# A nanobody against a helix-turn-helix regulator

The surface this nanobody covered was a mostly helical patch, edged by loops, on a helix-turn-helix transcriptional regulator from Actinomycetes. Every structure and binding effect described here came from computation, and none was measured.

The target sequence was: MAPRTTARLLADFAGHGRLAARTEPLVSLTEREEEVAATVARGRTNAEIADELHISLGTVKFHLASLMTKIGVSNRVQIVIWV

The starting nanobody was: QVQLVESGGGLVQAGGSLRLSCVVSGSQYSPDMEGWYRQAPGKQRELVAAIDPDEEDNYVDSVKGRFTISKDNAKKTVYLQMNSLKPEDTADYFCNLEMGRGSGGPVWGQGTQVTVSS

Predicted structure:
Amino acid sequence: MAPRTTARLLADFAGHGRLAARTEPLVSLTEREEEVAATVARGRTNAEIADELHISLGTVKFHLASLMTKIGVSNRVQIVIWV
Amino acid sequence: QVQLVESGGGLVQAGGSLRLSCVVSGSQYSPDMEGWYRQAPGKQRELVAAIDPDEEDNYVDSVKGRFTISKDNAKKTVYLQMNSLKPEDTADYFCNLEMGRGSGGPVWGQGTQVTVSS
């Protein structure tokens, strides 16, 4: 059991998976979905995420909706808890 | 209360087209982003296309150039035009209008089945 290894595995997972704790049961997130999830966890608004990632507000909302469906949540607070 | 009714699905041969409709009803309809999802047997539900209030549309890569989302705010209807259909597009298709905000939990209709034969 390796707590630091687990954290690195979540960040360095090889293959198509992203988050080790959620890779197999919930299907992998895309790179954009992971970026959006991380930015939401830091307390950013959708507009701030759009500016930070250099994408439109509509594209942010799209990735948010997609990631919420994949991880089985229905609001932003649940995303923060999940991350 | 908001209610969603999907229609327009059916059996179509590969290369064919279908147009799905999602009629939205309810006294407090105030959508942020509206979208179409699909779920194939044994797979996770996935977002396929979405359109925001400023009519910016987004698509998953596998359908770009083939599917077009649009809406008619006067009719409270969201459409998905599906062209050049492939067998891998076979799924139950669902619309949703609560994509950018939480409002008492997600509301899903019964969906409309699209089956693409080769």
């Amino acid at each position: 059991m390796a707590p630091r290894t687990t954290a690195r595995l979540l960040a360095d997972f090889a293959g198509h998976g992203r988050l080790a704790a959620r890779t197999e049961p919930l299907v992998s997130l895309t790179e954009r979905e992971e970026e959006v999830a991380a930015t939401v966890a830091r307390g950013r608004t959708n507009a701030e995420i759009a500016d930070e990632l250099h994408i439109s507000l509509g594209t942010v909302k799209f990735h948010l909706a997609s990631l919420m469906t994949k991880i089985g949540v229905s609001n932003r607070v649940q995303i923060v808890i999940w991350v | 209360q908001v209610q969603l009714v999907e229609s327009g699905g059916g059996l179509v041969q590969a290369g064919g087209s279908l147009r799905l409709s999602c009629v939205v009803s309810g006294s407090q309809y105030s959508p942020d982003m509206e979208g179409w999802y699909r779920q194939a047997p044994g797979k996770q539900r996935e977002l396929v296309a979405a359109i925001d209030p400023d009519e910016e549309d987004n698509y998953v890569d596998s359908v770009k150039g083939r599917f077009t989302i649009s809406k008619d705010n006067a009719k409270k209807t969201v459409y998905l035009q599906m062209n050049s259909l492939k067998p891998e597009d076979t799924a139950d298709y669902f619309c949703n209008l609560e994509m950018g905000r939480g409002s008492g939990g997600p509301v899903w209709g019964q969906g409309t089945q699209v089956t693409v034969s080769s």

Numbering runs sequentially along each chain, with no antibody scheme. At the start, the binder's CDR1 met target K61 through D32 and M33. In CDR2, A50 and N58 lay against target F62, while E56 and N58 made hydrogen bonds nearby. Framework residues Y37, Q44 and L47, with M99 of CDR3, covered the target from F62 to K70. Each step altered the incumbent, the best design so far.

## 1. D32Y, N58T and P106N

The binder's D32 formed a salt bridge with target K61, N58 hydrogen-bonded to T59 and leaned on F62, and P106 grazed S74. The three replacements were evaluated together, and the predicted effect on binding was unfavorable. No reliable pose emerged. Removing two polar contacts may have hurt, but no single replacement could be blamed.

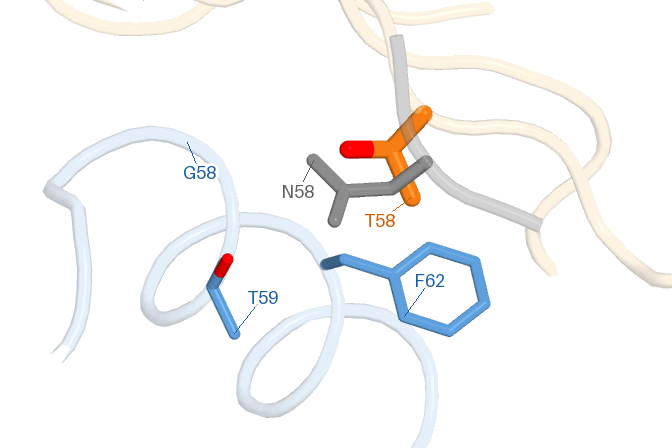
N58T is shown near target G58, T59 and F62, with the old side chain gray, the new one orange and target residues blue. These views use one predicted model apiece and draw its polar contacts as dashes; the discussion ignores those that don't recur across predictions.

## 2. E98F and G104E

Neither E98 nor G104, both in the binder's CDR3, had a steady contact with the target. For this binder, the pair was predicted to help binding, and it became the incumbent.

F98 now nestled against target K61, L64, A65 and M68, while E104 only brushed S74. The binder's D32 gained a backbone hydrogen bond to K61, and M33 reached F62. An aromatic ring probably suited this largely nonpolar patch better than a carboxylate, although the two replacements were not separated.

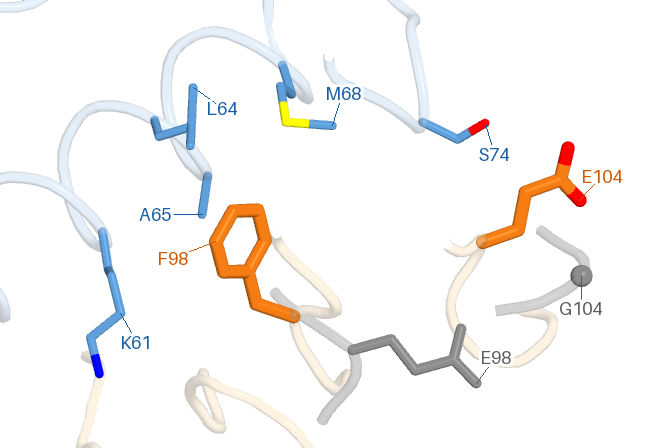
E98F and G104E are shown with target K61, L64, A65, M68 and S74.

## 3. D32I, P53D and E55G

The binder's D32 held target K61 through a backbone hydrogen bond. In CDR2, P53 just reached that lysine and E55 had no stable partner. Our model estimated that these replacements boosted binding, and all three were carried forward.

I32 kept the backbone bond and rested against K61, while D53 formed a salt bridge with it. G55 made no lasting contact, and the binder's E104 settled onto target S74 with a hydrogen bond. Lysine offers a greasy stem and a charged tip, and the new arrangement plausibly served both.

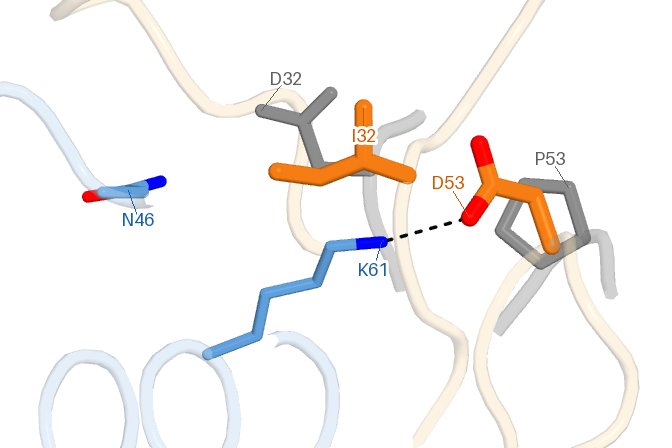
D32I and P53D are shown with target N46 and K61.

## 4. M33Y

The binder's M33, in CDR1, lay against target K61 and F62. On this prediction, M33Y would make binding far weaker. The variant could not be placed with confidence, perhaps because a broad, rigid ring did not fit where flexible methionine had.

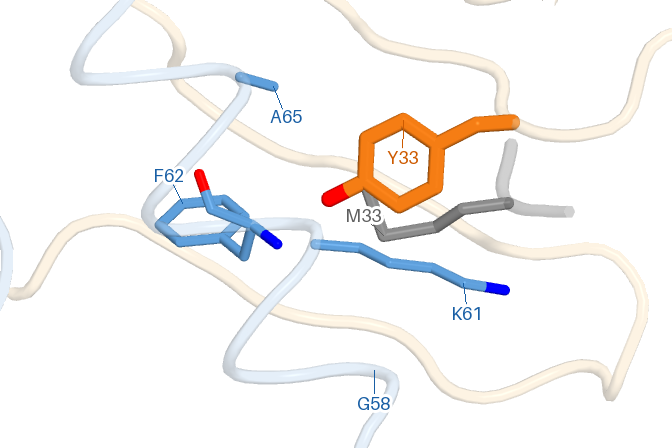
M33Y is shown with target G58, K61, F62 and A65.

## 5. P106F

By now the binder's P106, in CDR3, made no consistent target contact. In the model, the P106F variant seemed to bind more strongly than the incumbent, and it took over.

F106 covered target A65 and M68, probably extending the hydrophobic contact beside F98. Elsewhere, the binder's Y37 gained a hydrogen bond to the A65 backbone, D52 met K61 and W108 met T69. Binder R45, L47 and V60 lost their respective contacts with T69, A65 and F62, so a shift in seating may also have contributed.

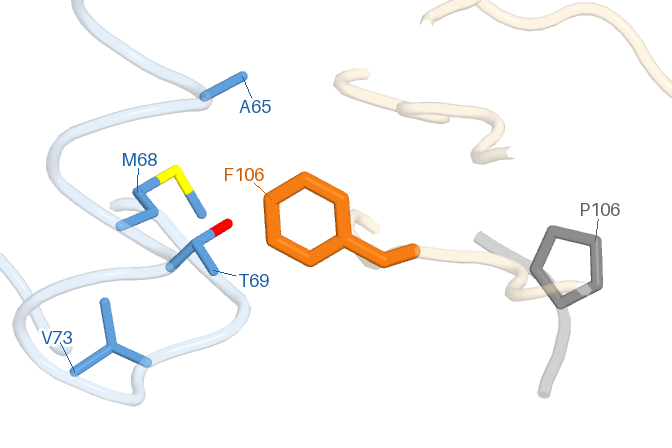
P106F is shown with target A65, M68, T69 and V73, with the old binder laid onto the new pose.

## 6. F98L

The incumbent's F98 spanned target L64, A65 and M68. The F98L complex was predicted to hold together less tightly. Leucine retained only M68, suggesting that a hydrophobic side chain here also needed the reach and breadth of the ring.

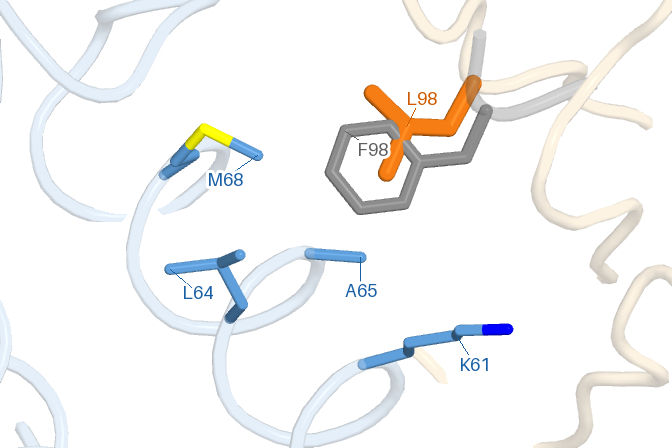
F98L is shown with target K61, L64, A65 and M68.

## 7. I32R and N58Q

The binder's I32 rested on target K61, while N58 hydrogen-bonded to T59 and the G58 backbone and contacted F62. The computed call on this pair was strongly unfavorable, and no dependable pose was found. Arginine might have repelled K61, or the longer glutamine might have misplaced its amide; the step could not distinguish these.

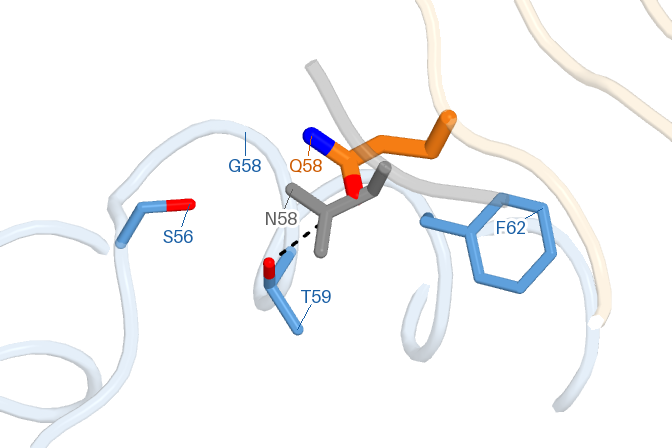
N58Q is shown with target S56, G58, T59 and F62.

## 8. E56R

The binder's E56, in CDR2, hydrogen-bonded to target S56 and T59 and lay over G58. E56R was expected to hinder binding severely. The model left the pose unresolved. A carboxylate accepts hydrogen bonds from hydroxyl groups, and a bulkier, positively charged donor presumably could not take over that job.

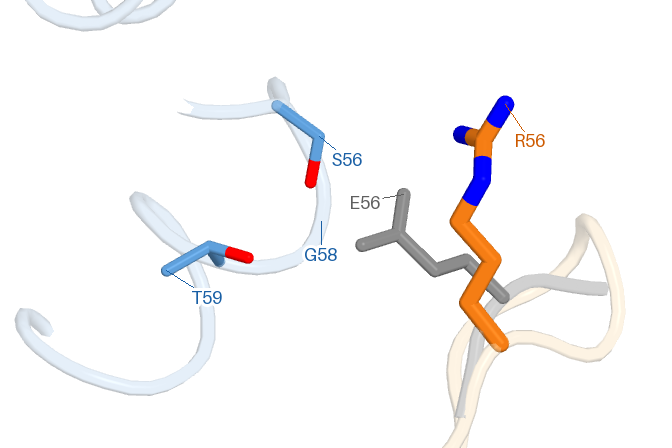
E56R is shown with target S56, G58 and T59.

## 9. A50W, F98D and E104W

The binder's A50 sat against target F62, F98 covered L64, A65 and M68, and E104 no longer had a steady contact. Our model estimated that the trio greatly diminished binding, and it offered no trustworthy pose. Crowding at position 50 and a charge on the nonpolar patch were both plausible causes, though neither was isolated.

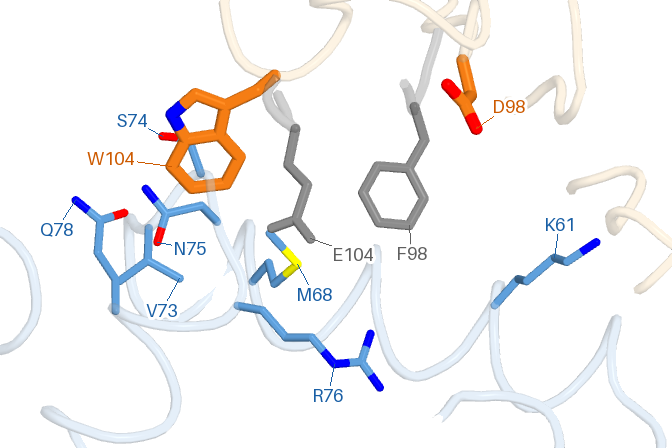
F98D and E104W are shown with target K61, M68, V73, S74 and R76, with the variant laid onto the earlier design's pose.

## 10. M33Q and F106Y

The binder's M33 contacted target K61 and F62, and F106 contacted A65 and M68. On this prediction, the two replacements would make binding much weaker.

Q33 merely skimmed K61 and A65, and Y106 moved to T69 and S74. The binder's I32 lost K61, F98 lost L64, and Y37 lost its bond to A65. Although L47 gained A65 and D54 formed a salt bridge with K61, adding polarity at two hydrophobic contacts apparently cost more. The share of each replacement remained unknown.

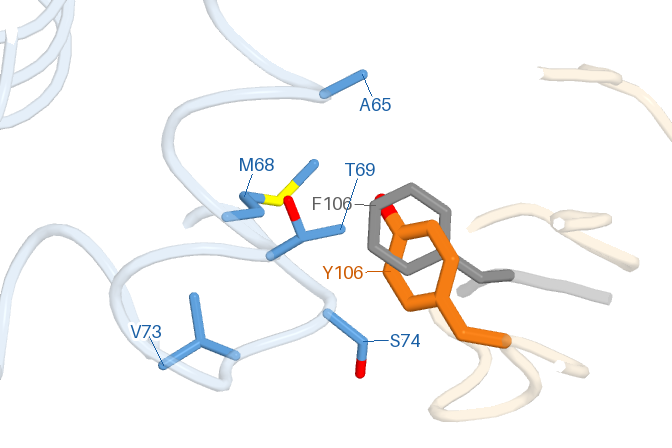
F106Y is shown with target A65, M68, T69, V73 and S74.

## 11. Y59F

The binder's Y59, in CDR2, had only a glancing contact with target F62. The modelled Y59F variant seemed to bind about as strongly as the incumbent, which stayed in place. F59 touched F62 just as lightly, so the hydroxyl appeared dispensable.

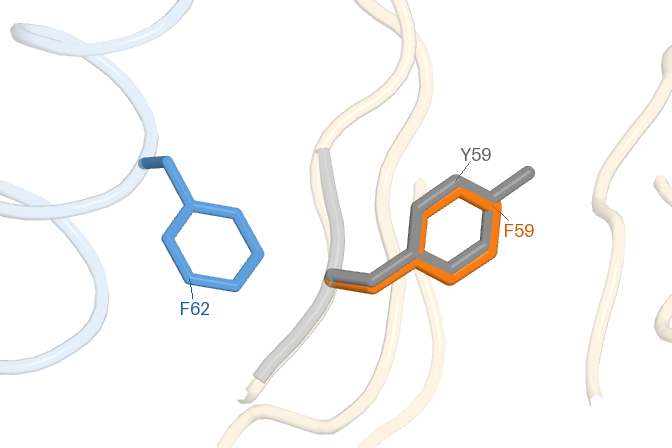
Y59F is shown with target F62.

## 12. E56T and F98M

The binder's E56 bonded to target S56 and T59 and covered G58, while F98 lay across L64, A65 and M68. The complex carrying both replacements was computed to be less tight than the incumbent's.

T56 kept only G58, and M98 missed M68. Binder Y37 lost its bond to A65 and W108 left T69. New contacts from I32, L47 and D52, to K61, A65 and G58 respectively, apparently did not compensate. Either replacement could have contributed.

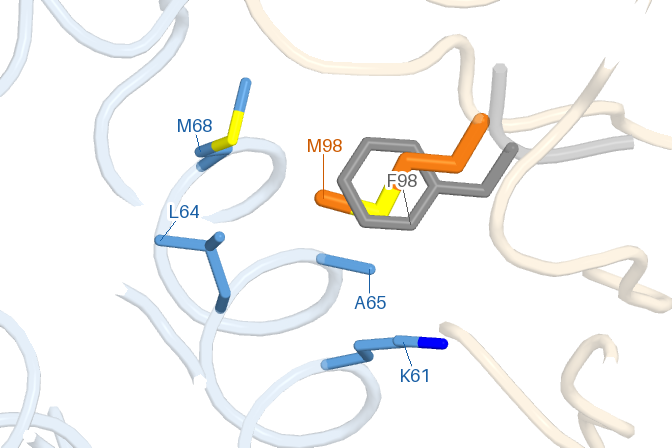
F98M is shown with target K61, L64, A65 and M68.

## 13. A50W and N58K

The binder's A50 and N58 both met target F62, with N58 also bonding to G58 and T59. The predicted verdict on this pair was sharply unfavorable, with no convincing pose. Both replacements put larger side chains beside F62, so crowding was a reasonable guess, but A50W was never tested alone.

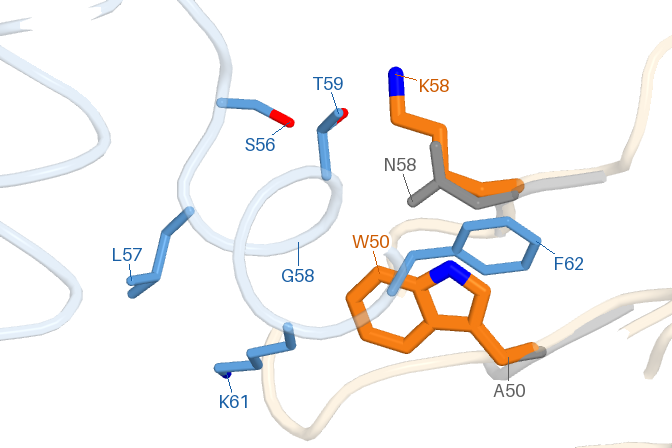
N58K and A50W are shown with target S56, G58, T59, K61 and F62, with the variant laid onto the earlier design's pose.

## 14. D54E

The binder's D54, in CDR2, lightly brushed target L57 and K61. For this binder, D54E was predicted to be roughly neutral, and it was not adopted. E54 grazed only L57. Lengthening an acid at the rim of the interface seemingly mattered little.

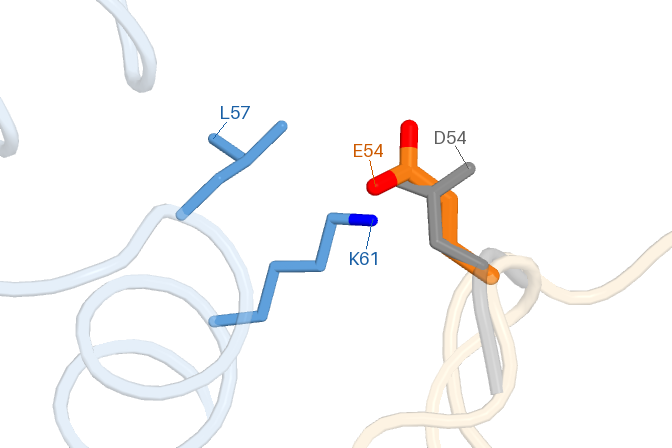
D54E is shown with target L57 and K61.

## 15. Y59I

The incumbent's Y59 still made only faint contact with target F62. Our model estimated that Y59I diminished binding by a wide margin.

I59 brushed F62 too, and binder V60 even gained contact with it, so the contacts did not explain the drop. Since phenylalanine had been tolerated, an aromatic ring here may have supported the nanobody's own structure.

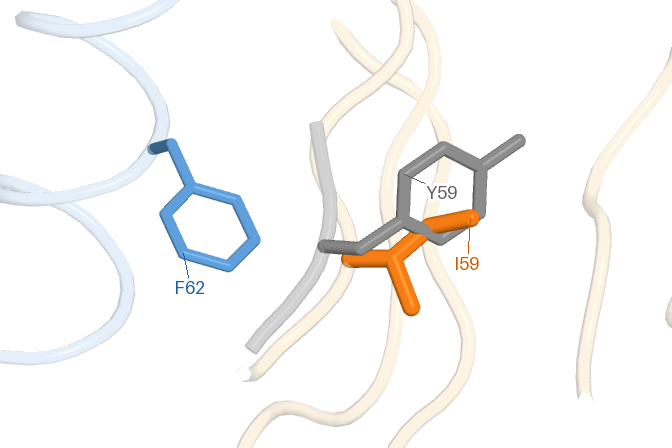
Y59I is shown with target F62.

## 16. D53N and E56P

The binder's D53 formed a salt bridge with target K61, and E56 bonded to S56 and T59 while covering G58. On this prediction, replacing both would make binding weaker.

N53 had no persistent contact, and P56 scarcely reached S56. The binder's D54 picked up a salt bridge to K61, and I32 a backbone bond to it. These may have offset part of the loss, but nothing replaced the hydrogen bonds of E56.

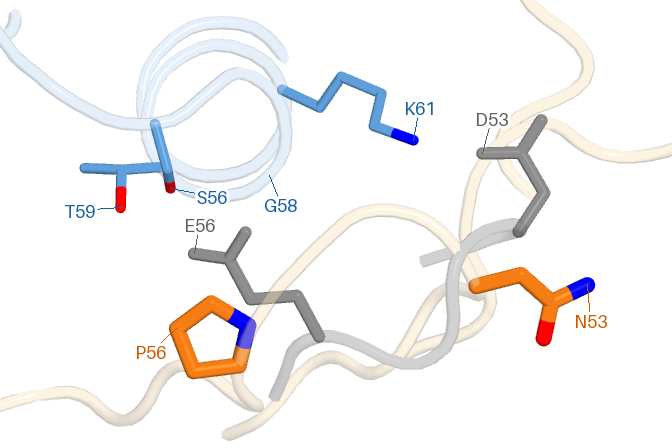
E56P and D53N are shown with target S56, G58, T59 and K61.

## 17. N58R

The binder's N58 hydrogen-bonded to target T59 and the G58 backbone and leaned on F62. In the model, N58R seemed to bind less strongly than the incumbent.

R58 bonded to S56 and T59 and lay along G58, T59 and F62, but the G58 backbone bond disappeared. Binder R45 and V60 regained T69 and F62, whereas Y37 lost its bond to A65 and D52 lost K61, salt bridge included. The long arginine probably disturbed the seating of the wider interface.

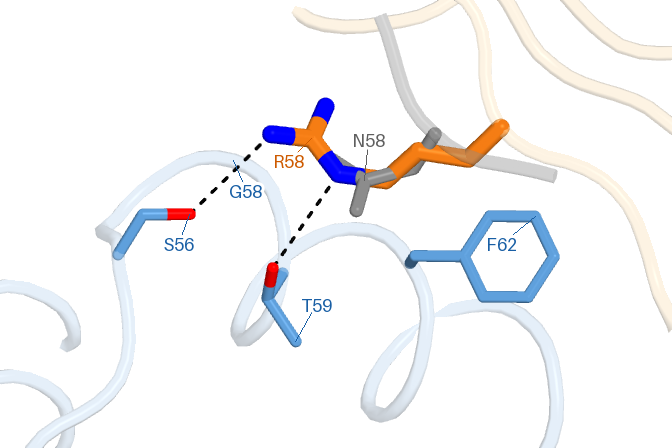
N58R is shown with target S56, G58, T59 and F62.

## What this target wants

The best design was the one from step 5, carrying D32I, P53D, E55G, E98F, G104E and P106F. It had a confidently modelled interface and was predicted to bind far better than the start.

Its sequence was: QVQLVESGGGLVQAGGSLRLSCVVSGSQYSPIMEGWYRQAPGKQRELVAAIDDDGEDNYVDSVKGRFTISKDNAKKTVYLQMNSLKPEDTADYFCNLFMGRGSEGFVWGQGTQVTVSS

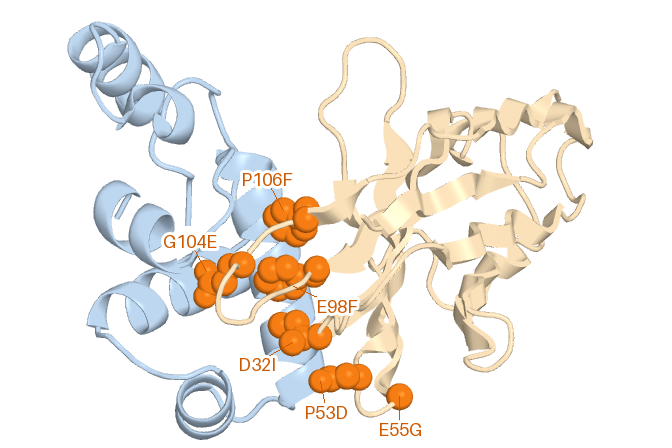
The whole final complex is shown with the target pale blue, the binder pale orange and the side chains that differ from the start as orange spheres.

The predictions favored phenylalanines at binder positions 98 and 106, together covering target L64, A65 and M68. Around target K61, they favored nonpolar I32 and M33 alongside acidic D52 and D53. At target S56, G58 and T59, they favored the hydrogen bonds of E56 and the short amide of N58. Binder A50 and L47 rested on target F62, and Y37 and W108 on T69, though none of these four was varied alone.

The predictions tolerated glutamate at binder position 54 and either tyrosine or phenylalanine at 59. They argued against isoleucine at 59, leucine at 98, tyrosine at 33 and arginine at 56 or 58. Less firmly, since the evidence came from combined replacements, they discouraged tryptophan at 50 and added polarity at 33, 98 or 106.